# Nanobody design against a Dyadobacter jiangsuensis Fur family protein

The binder covers a patch of two β-strands, the neighbouring loops and part of a helix on a ferric uptake regulator (Fur) family protein from Dyadobacter jiangsuensis. It is a 126-residue nanobody (VHH). All structures and binding effects described here are inferred by computation, and none has been observed experimentally.

Target sequence: MIHSDSQSSALECLTAFFTRIQKDPKIGPSHIALYLTIWKETISSGNPGHLAIYSRSLMKGAKINSSSTYSRVLKDLCNGGYICFEPSYFHNQPSRYLLVPP

Starting nanobody: QVQLQESGGGLVQAGGSLRLSCAASGSGYVIVITGWYRQAPGKEREFVAGITWSGRTDYADSVKGRFTISRDNAKNTVYLQMNSLKPEDTAVYYCAVIPYSGIVRLTRPADEYDYWGQGTQVTVSS

Residues are numbered sequentially along each chain, without an antibody numbering scheme. The target's strands contribute I83 to E86 and R96 to L98, the helix contributes C78, and the loops add H50, G81, P87, Y89, V100 and P101.

In the starting model, the binder's CDR3 runs alongside the first of these strands, with G102 and V104 forming backbone hydrogen bonds to target F85. In CDR2, W53 lies against target H50, R96, Y97 and L98, while T52, S54 and R56 gather around target E86. CDR1 reaches target P101 through V30. Each mutant is built on the reference, meaning the best design up to that point, and is compared with it. All replacements are in the binder.

Mutant 1. Our model suggests that W53Y/I103L severely hinders recognition of the target. In the reference, W53 of CDR2 covers target H50, R96, Y97 and L98, and I103 of CDR3 rests on target C78, F85 and P87. The mutant cannot be placed reliably on the target. Tyrosine may bring its hydroxyl into a poorly suited spot, or leucine's different branching may fit less well beside the strand, but the two effects cannot be separated. The starting design remains the reference.

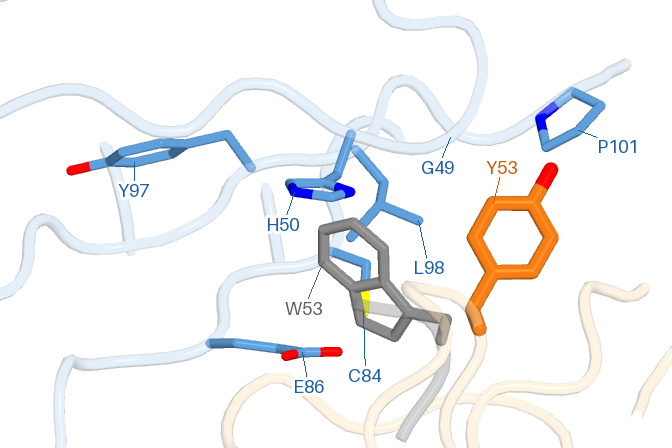
W53Y beside target H50, E86, Y97 and L98, with the old side chain in gray, the new one in orange and target residues in blue. The close-ups each come from a single predicted structure, whose polar contacts are dashed; the description keeps to bonds found in a majority of the models.

Mutant 2. As long as W53F is included, the binder is expected to outbind the reference. Phenylalanine keeps the contacts that tryptophan makes with target H50, R96, Y97 and L98, and it adds E86. The neighbouring binder residue S54 also comes to rest against target H50. A plausible reading is that the smaller, wholly nonpolar ring still fills the site while letting CDR2 settle more closely. W53F is carried forward.

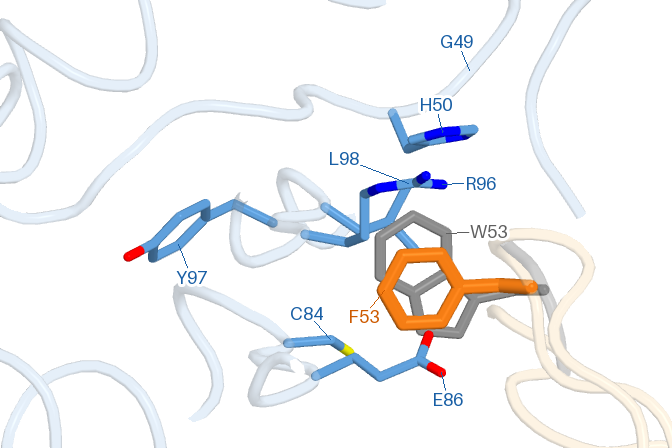
W53F among target H50, E86, R96, Y97 and L98.

Mutant 3. Y100I/S101N is predicted to weaken binding sharply. In the reference, binder Y100 in CDR3 hydrogen-bonds to the backbone of target C78 and I83 and lies across G81, C84 and V100, whereas binder S101 only grazes target C84. With both replaced, the model finds no dependable binding arrangement. Isoleucine offers neither a flat ring nor a hydroxyl, which makes it the more obvious suspect, although the asparagine could contribute. Neither replacement is kept.

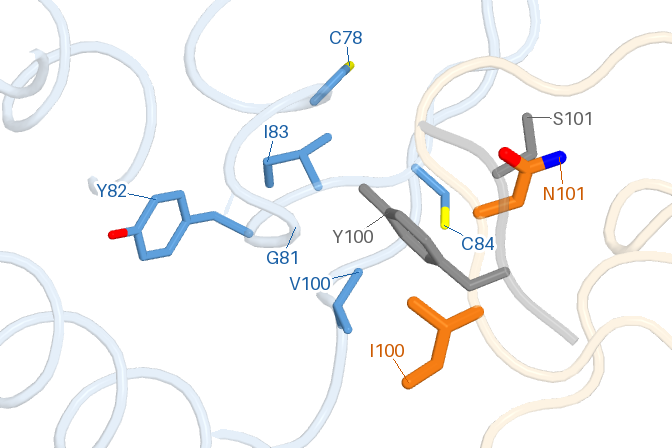
Y100I/S101N near target C78, G81, I83, C84 and V100.

Mutant 4. The model output for S101R is improved binding to the target. Serine at this CDR3 position makes only glancing contact with target C84, and arginine does the same. No new salt bridge or hydrogen bond appears, so the contacts do not explain the gain. The position evidently has room for a long, charged side chain. S101R joins W53F in the reference.

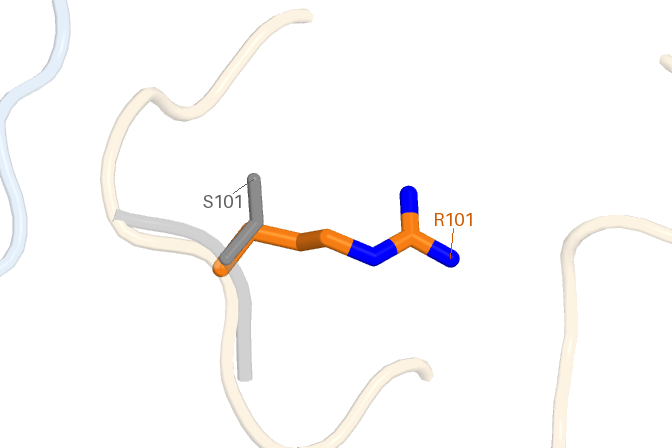
S101R, with no target residue close enough to be drawn.

Mutant 5. For the binder carrying S54Y, the modelled association with the target is strongly disfavored relative to the reference. S54 in CDR2 sits against target H50 and R96, hydrogen-bonds to E86 and forms a further, backbone-mediated hydrogen bond with R96. The tyrosine mutant has no well-defined position on the target. Serine holds its hydroxyl close to the main chain, whereas tyrosine carries it at the far end of a bulky ring that probably cannot fit among these residues. The reference keeps S54.

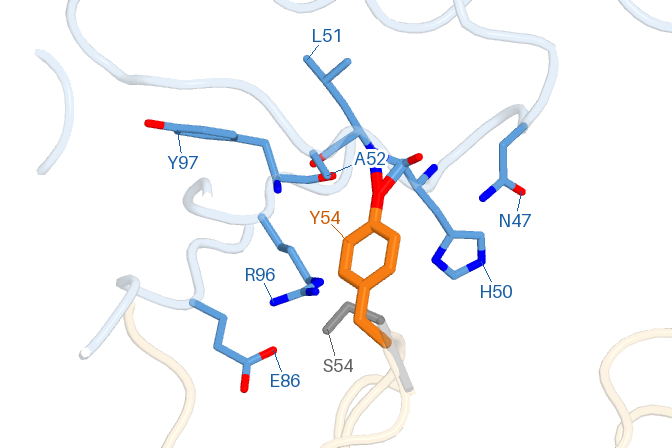
S54Y beside target H50, E86, R96 and Y97.

Mutant 6. Grafting S54Y/Y100V onto the reference greatly loosens its predicted grip on the target. The reference uses S54 to engage target H50, E86 and R96, and Y100 to engage target C78, G81, I83, C84 and V100. No trustworthy complex emerges for the mutant. Valine is too short to cover the same surface as tyrosine, but S54Y alone already causes a loss of this kind, so the result says little about position 100. The pair is discarded.

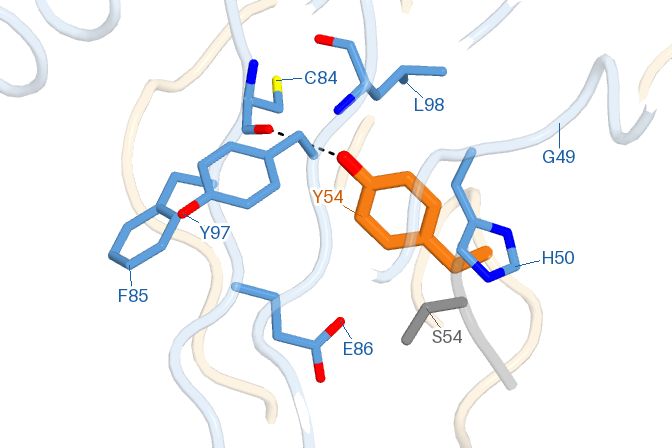
S54Y near target H50, C84, E86, Y97 and L98.

Mutant 7. Our model suggests that I31F/V32Y greatly hinders recognition of the target. Both positions are in CDR1. Residue 31 makes no lasting contact as either isoleucine or phenylalanine. V32 touches target C84, and tyrosine keeps that contact and extends to L98, while binder F53 also gains a contact with C84. These added contacts do not account for the loss. The two large rings might strain the binder's own loops, but neither can be singled out, and both are dropped.

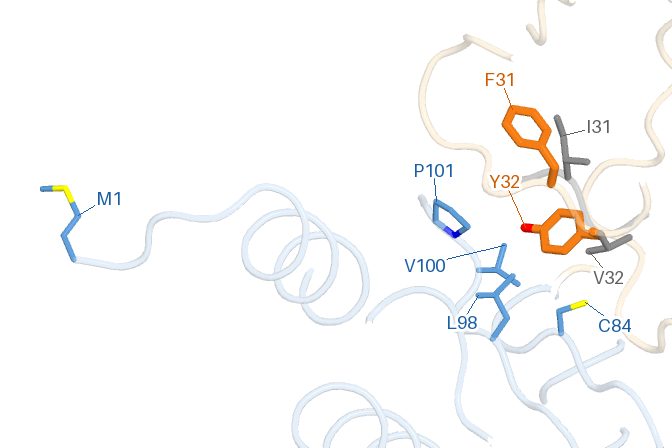
I31F/V32Y near target C84, L98, V100 and P101.

Mutant 8. With V104P included, the binder is expected to fall far short of the reference. V104 in CDR3 pairs with target F85 through a backbone hydrogen bond and leans on E86. Once proline is present, the binder no longer docks in a credible way. Proline has no amide hydrogen to donate and restricts the main chain, so it probably disrupts the pairing with the target's strand. V104 is retained.

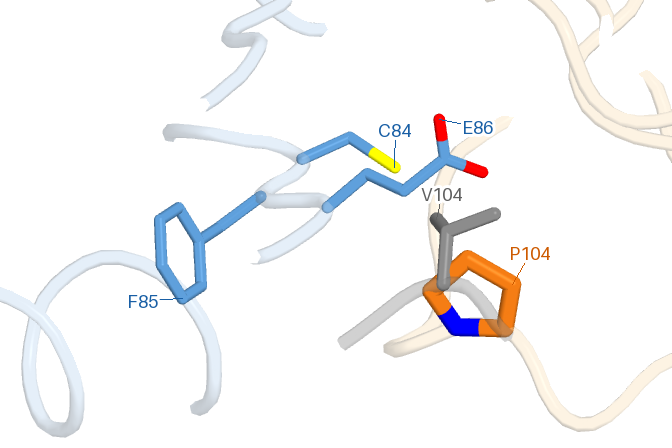
V104P beside target C84, F85 and E86.

Mutant 9. G102N weakens computed binding severely. G102 is the other CDR3 residue whose backbone hydrogen-bonds to target F85, and the asparagine mutant yields no reliable complex. Asparagine has the backbone groups needed for the same bond, so the likely problem is either a lack of room for a side chain or a main-chain conformation that suits glycine. The reference keeps G102.

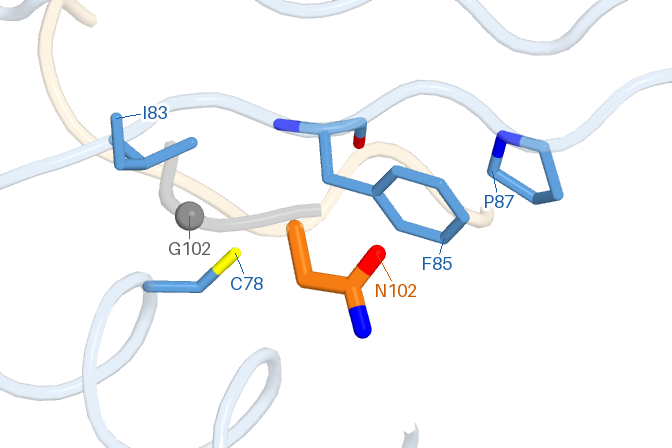
G102N near target C78, I83, F85 and P87.

Mutant 10. The model output for Y29I is essentially unaltered binding to the target. Neither tyrosine nor isoleucine at this CDR1 position stays in contact with the target. Exchanging an aromatic side chain for an aliphatic one therefore seems to remove nothing useful and add nothing new. The reference, still carrying W53F/S101R, is unchanged.

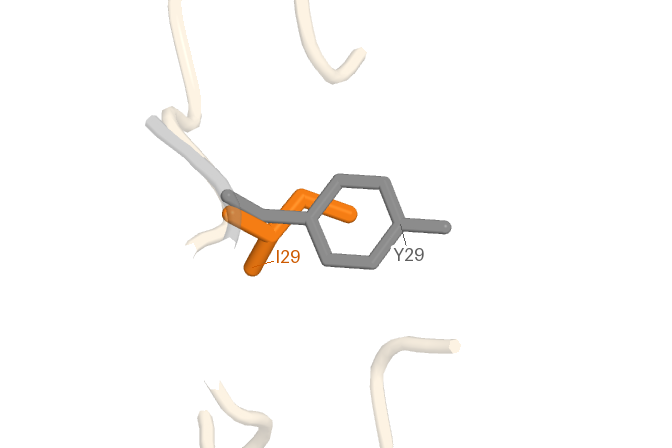
Y29I, with no target residue near enough to be shown.

Mutant 11. For the binder carrying T52Y/R56Y, the predicted association with the target is much less favorable than for the reference. T52 in CDR2 contacts target E86 and hydrogen-bonds to it. R56, which forms a salt bridge with E86 in the starting design, lies against target Y89 in the model of this reference. The mutant's placement is too uncertain to assign contacts. The rings may crowd E86, and a positive charge near it is lost, but the share of each replacement is unknown. Neither is kept.

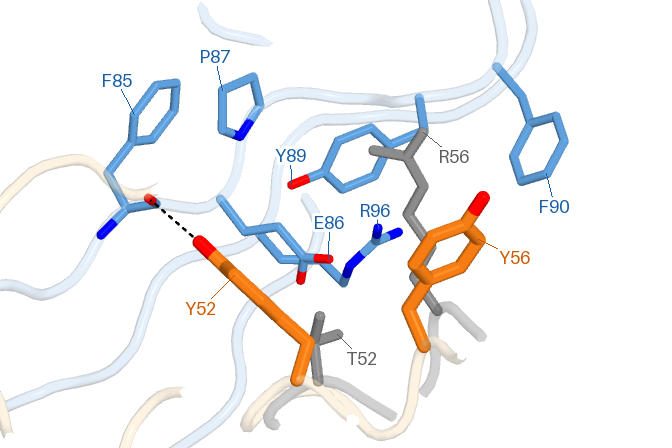
T52Y/R56Y near target E86, P87, Y89 and R96.

Mutant 12. Grafting G28T/Y29R onto the reference improves its modelled grip on the target. Neither CDR1 position holds a persistent contact beforehand. Afterwards T28 still has none, while R29 reaches target P101, close to the end of the chain. Arginine's long aliphatic stem can lie against a proline ring, which may explain why this mutant gains where Y29I does not. Threonine could also help by making the loop less flexible than glycine does, so the credit belongs to the pair. Both are carried forward.

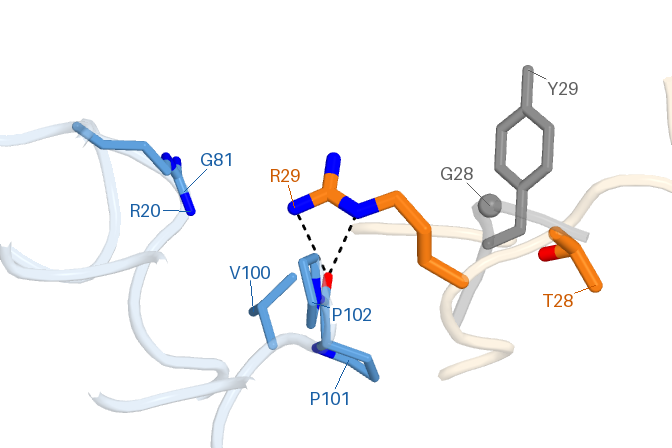
G28T/Y29R near target V100, P101 and P102.

Mutant 13. Our model suggests that Y100F does not appreciably affect recognition of the target. Phenylalanine loses the hydrogen bond from binder Y100 to the backbone of target C78 but keeps the contacts with target G81, C84 and V100. The hydroxyl therefore appears dispensable. The ring may be what matters, in line with the losses in mutants 3 and 6, although both of those carry a second replacement. The reference stays with Y100.

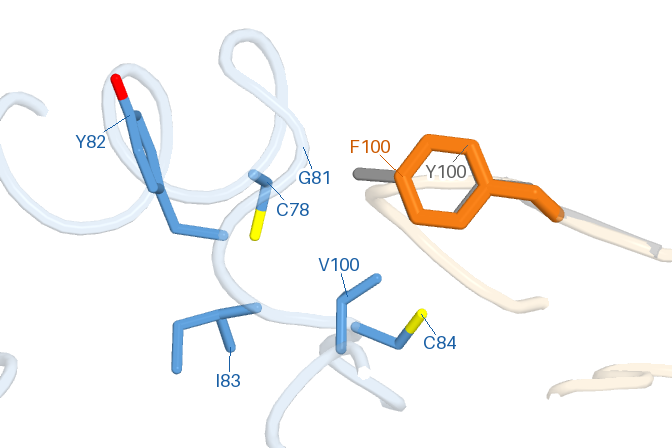
Y100F beside target C78, G81, C84 and V100.

Mutant 14. A binder that includes F53K/S54Q is expected to underperform the reference by a wide margin. F53 normally fills the site formed by target H50, E86, R96, Y97 and L98, and S54 touches H50 and R96 while hydrogen-bonding to E86. The model cannot settle on a bound arrangement for the mutant. Lysine gives up the ring and puts a positive charge near target R96, and glutamine may be too long for the serine's place. Either could be responsible, and both are rejected.

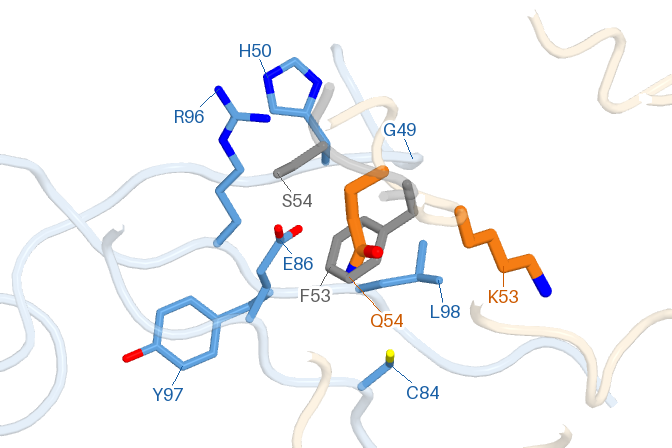
F53K/S54Q among target H50, E86, R96, Y97 and L98.

Mutant 15. P109D has no clear effect on predicted binding. This position lies in CDR3 beyond the stretch that meets the target, and neither proline nor aspartate makes a sustained contact. The loop seems to tolerate both the added negative charge and the loss of proline's rigidity. With no gain, the replacement is not adopted.

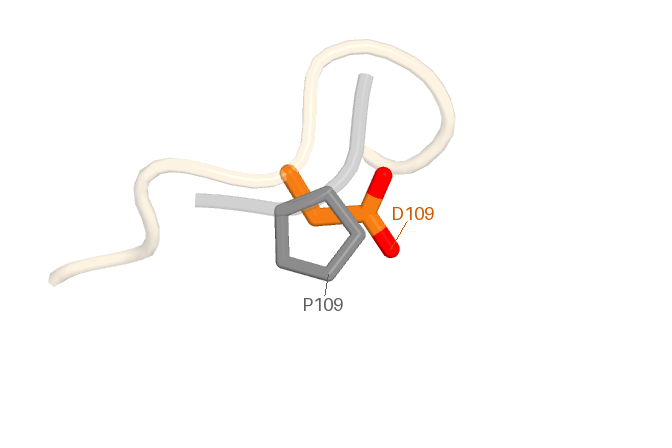
P109D, with no target residue within drawing distance.

Mutant 16. The model output for F53Q/R56K is heavily impaired binding to the target. Where F53 contacts target H50, E86, R96, Y97 and L98, glutamine merely brushes L98. R56 in this reference forms a salt bridge with target E86 and a hydrogen bond to the backbone of P87, despite lying near the like-charged R96. Lysine still touches E86 but makes neither bond, so keeping the charge does not preserve these interactions. Both positions lose contacts and may share in the loss. The reference is unchanged.

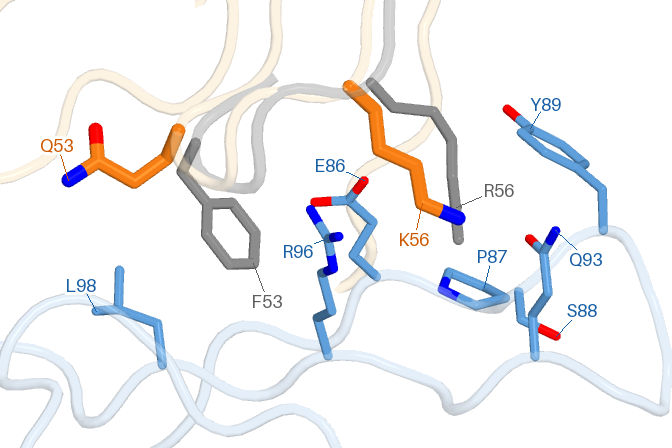
F53Q/R56K near target E86, P87, R96 and L98.

Mutant 17. For the binder carrying F53L, the computed association with the target is disfavored relative to the reference. Leucine keeps the contact with target L98 but loses H50, E86, R96 and Y97. Binder S54 picks up hydrogen bonds with target E86 and R96, and R56 gains one to the backbone of E86, yet these do not make up the difference. This single replacement suggests that hydrophobicity alone is insufficient and that a flat ring is needed to span the site. F53 stays.

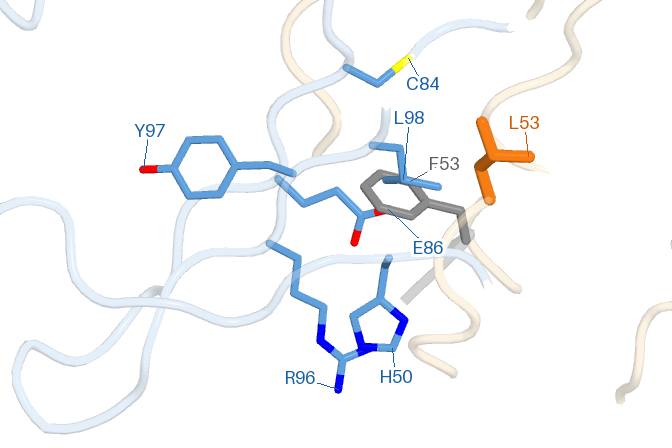
F53L among target H50, E86, R96, Y97 and L98.

Mutant 18. Grafting D111E onto the reference leaves its predicted grip on the target about the same. Neither aspartate nor glutamate at this CDR3 position engages the target consistently. The replacement preserves the charge and adds only a methylene group outside the interface, which fits the neutral result. It is not carried forward.

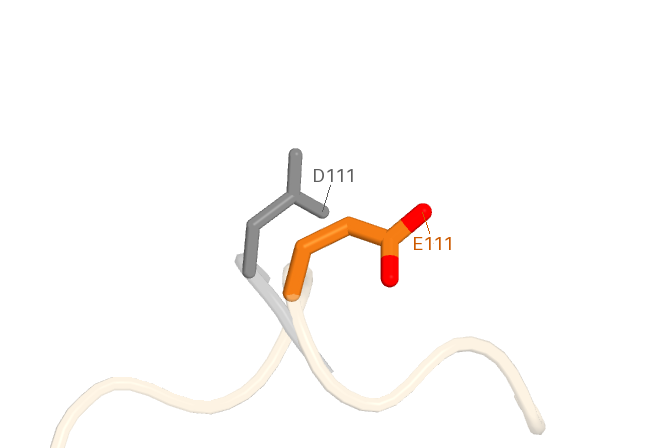
D111E, with no target residue close enough to appear.

The best design overall is mutant 12, which carries G28T/Y29R/W53F/S101R relative to the start. It is predicted to bind far better than the starting nanobody, and its interface is modelled with confidence.

Final nanobody: QVQLQESGGGLVQAGGSLRLSCAASGSTRVIVITGWYRQAPGKEREFVAGITFSGRTDYADSVKGRFTISRDNAKNTVYLQMNSLKPEDTAVYYCAVIPYRGIVRLTRPADEYDYWGQGTQVTVSS

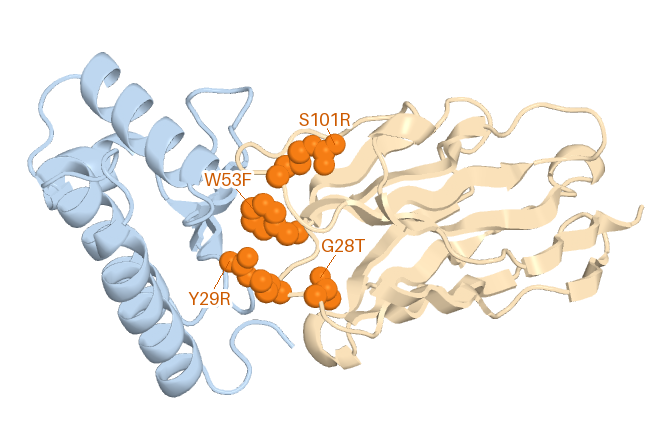
The whole final complex, with the target in pale blue, the binder in pale orange and the side chains that differ from the start as orange spheres.

The predictions favor a binder whose CDR3 pairs with the backbone of target F85, using glycine at 102 and a residue that can continue the strand, such as valine, at 104. They favor an aromatic ring at binder position 53 against target H50, E86, R96, Y97 and L98, with phenylalanine ahead of both tryptophan and leucine. Around target E86, the favored arrangement keeps the small hydroxyl-bearing T52 and S54 together with R56. At binder position 100, either tyrosine or phenylalanine serves to cover target G81, C84 and V100.

At the margins, the models favor arginine at binder position 101, for reasons the contacts leave open, and T28 with R29 near target P101. Binder positions 109 and 111 appear indifferent to the replacements tried. The predictions argue against tyrosine at 54, asparagine at 102, proline at 104 and giving up the ring at 53. They also disfavor the paired aromatic replacements at 31 and 32 and at 52 and 56, so extra bulk near this surface should not be assumed to help.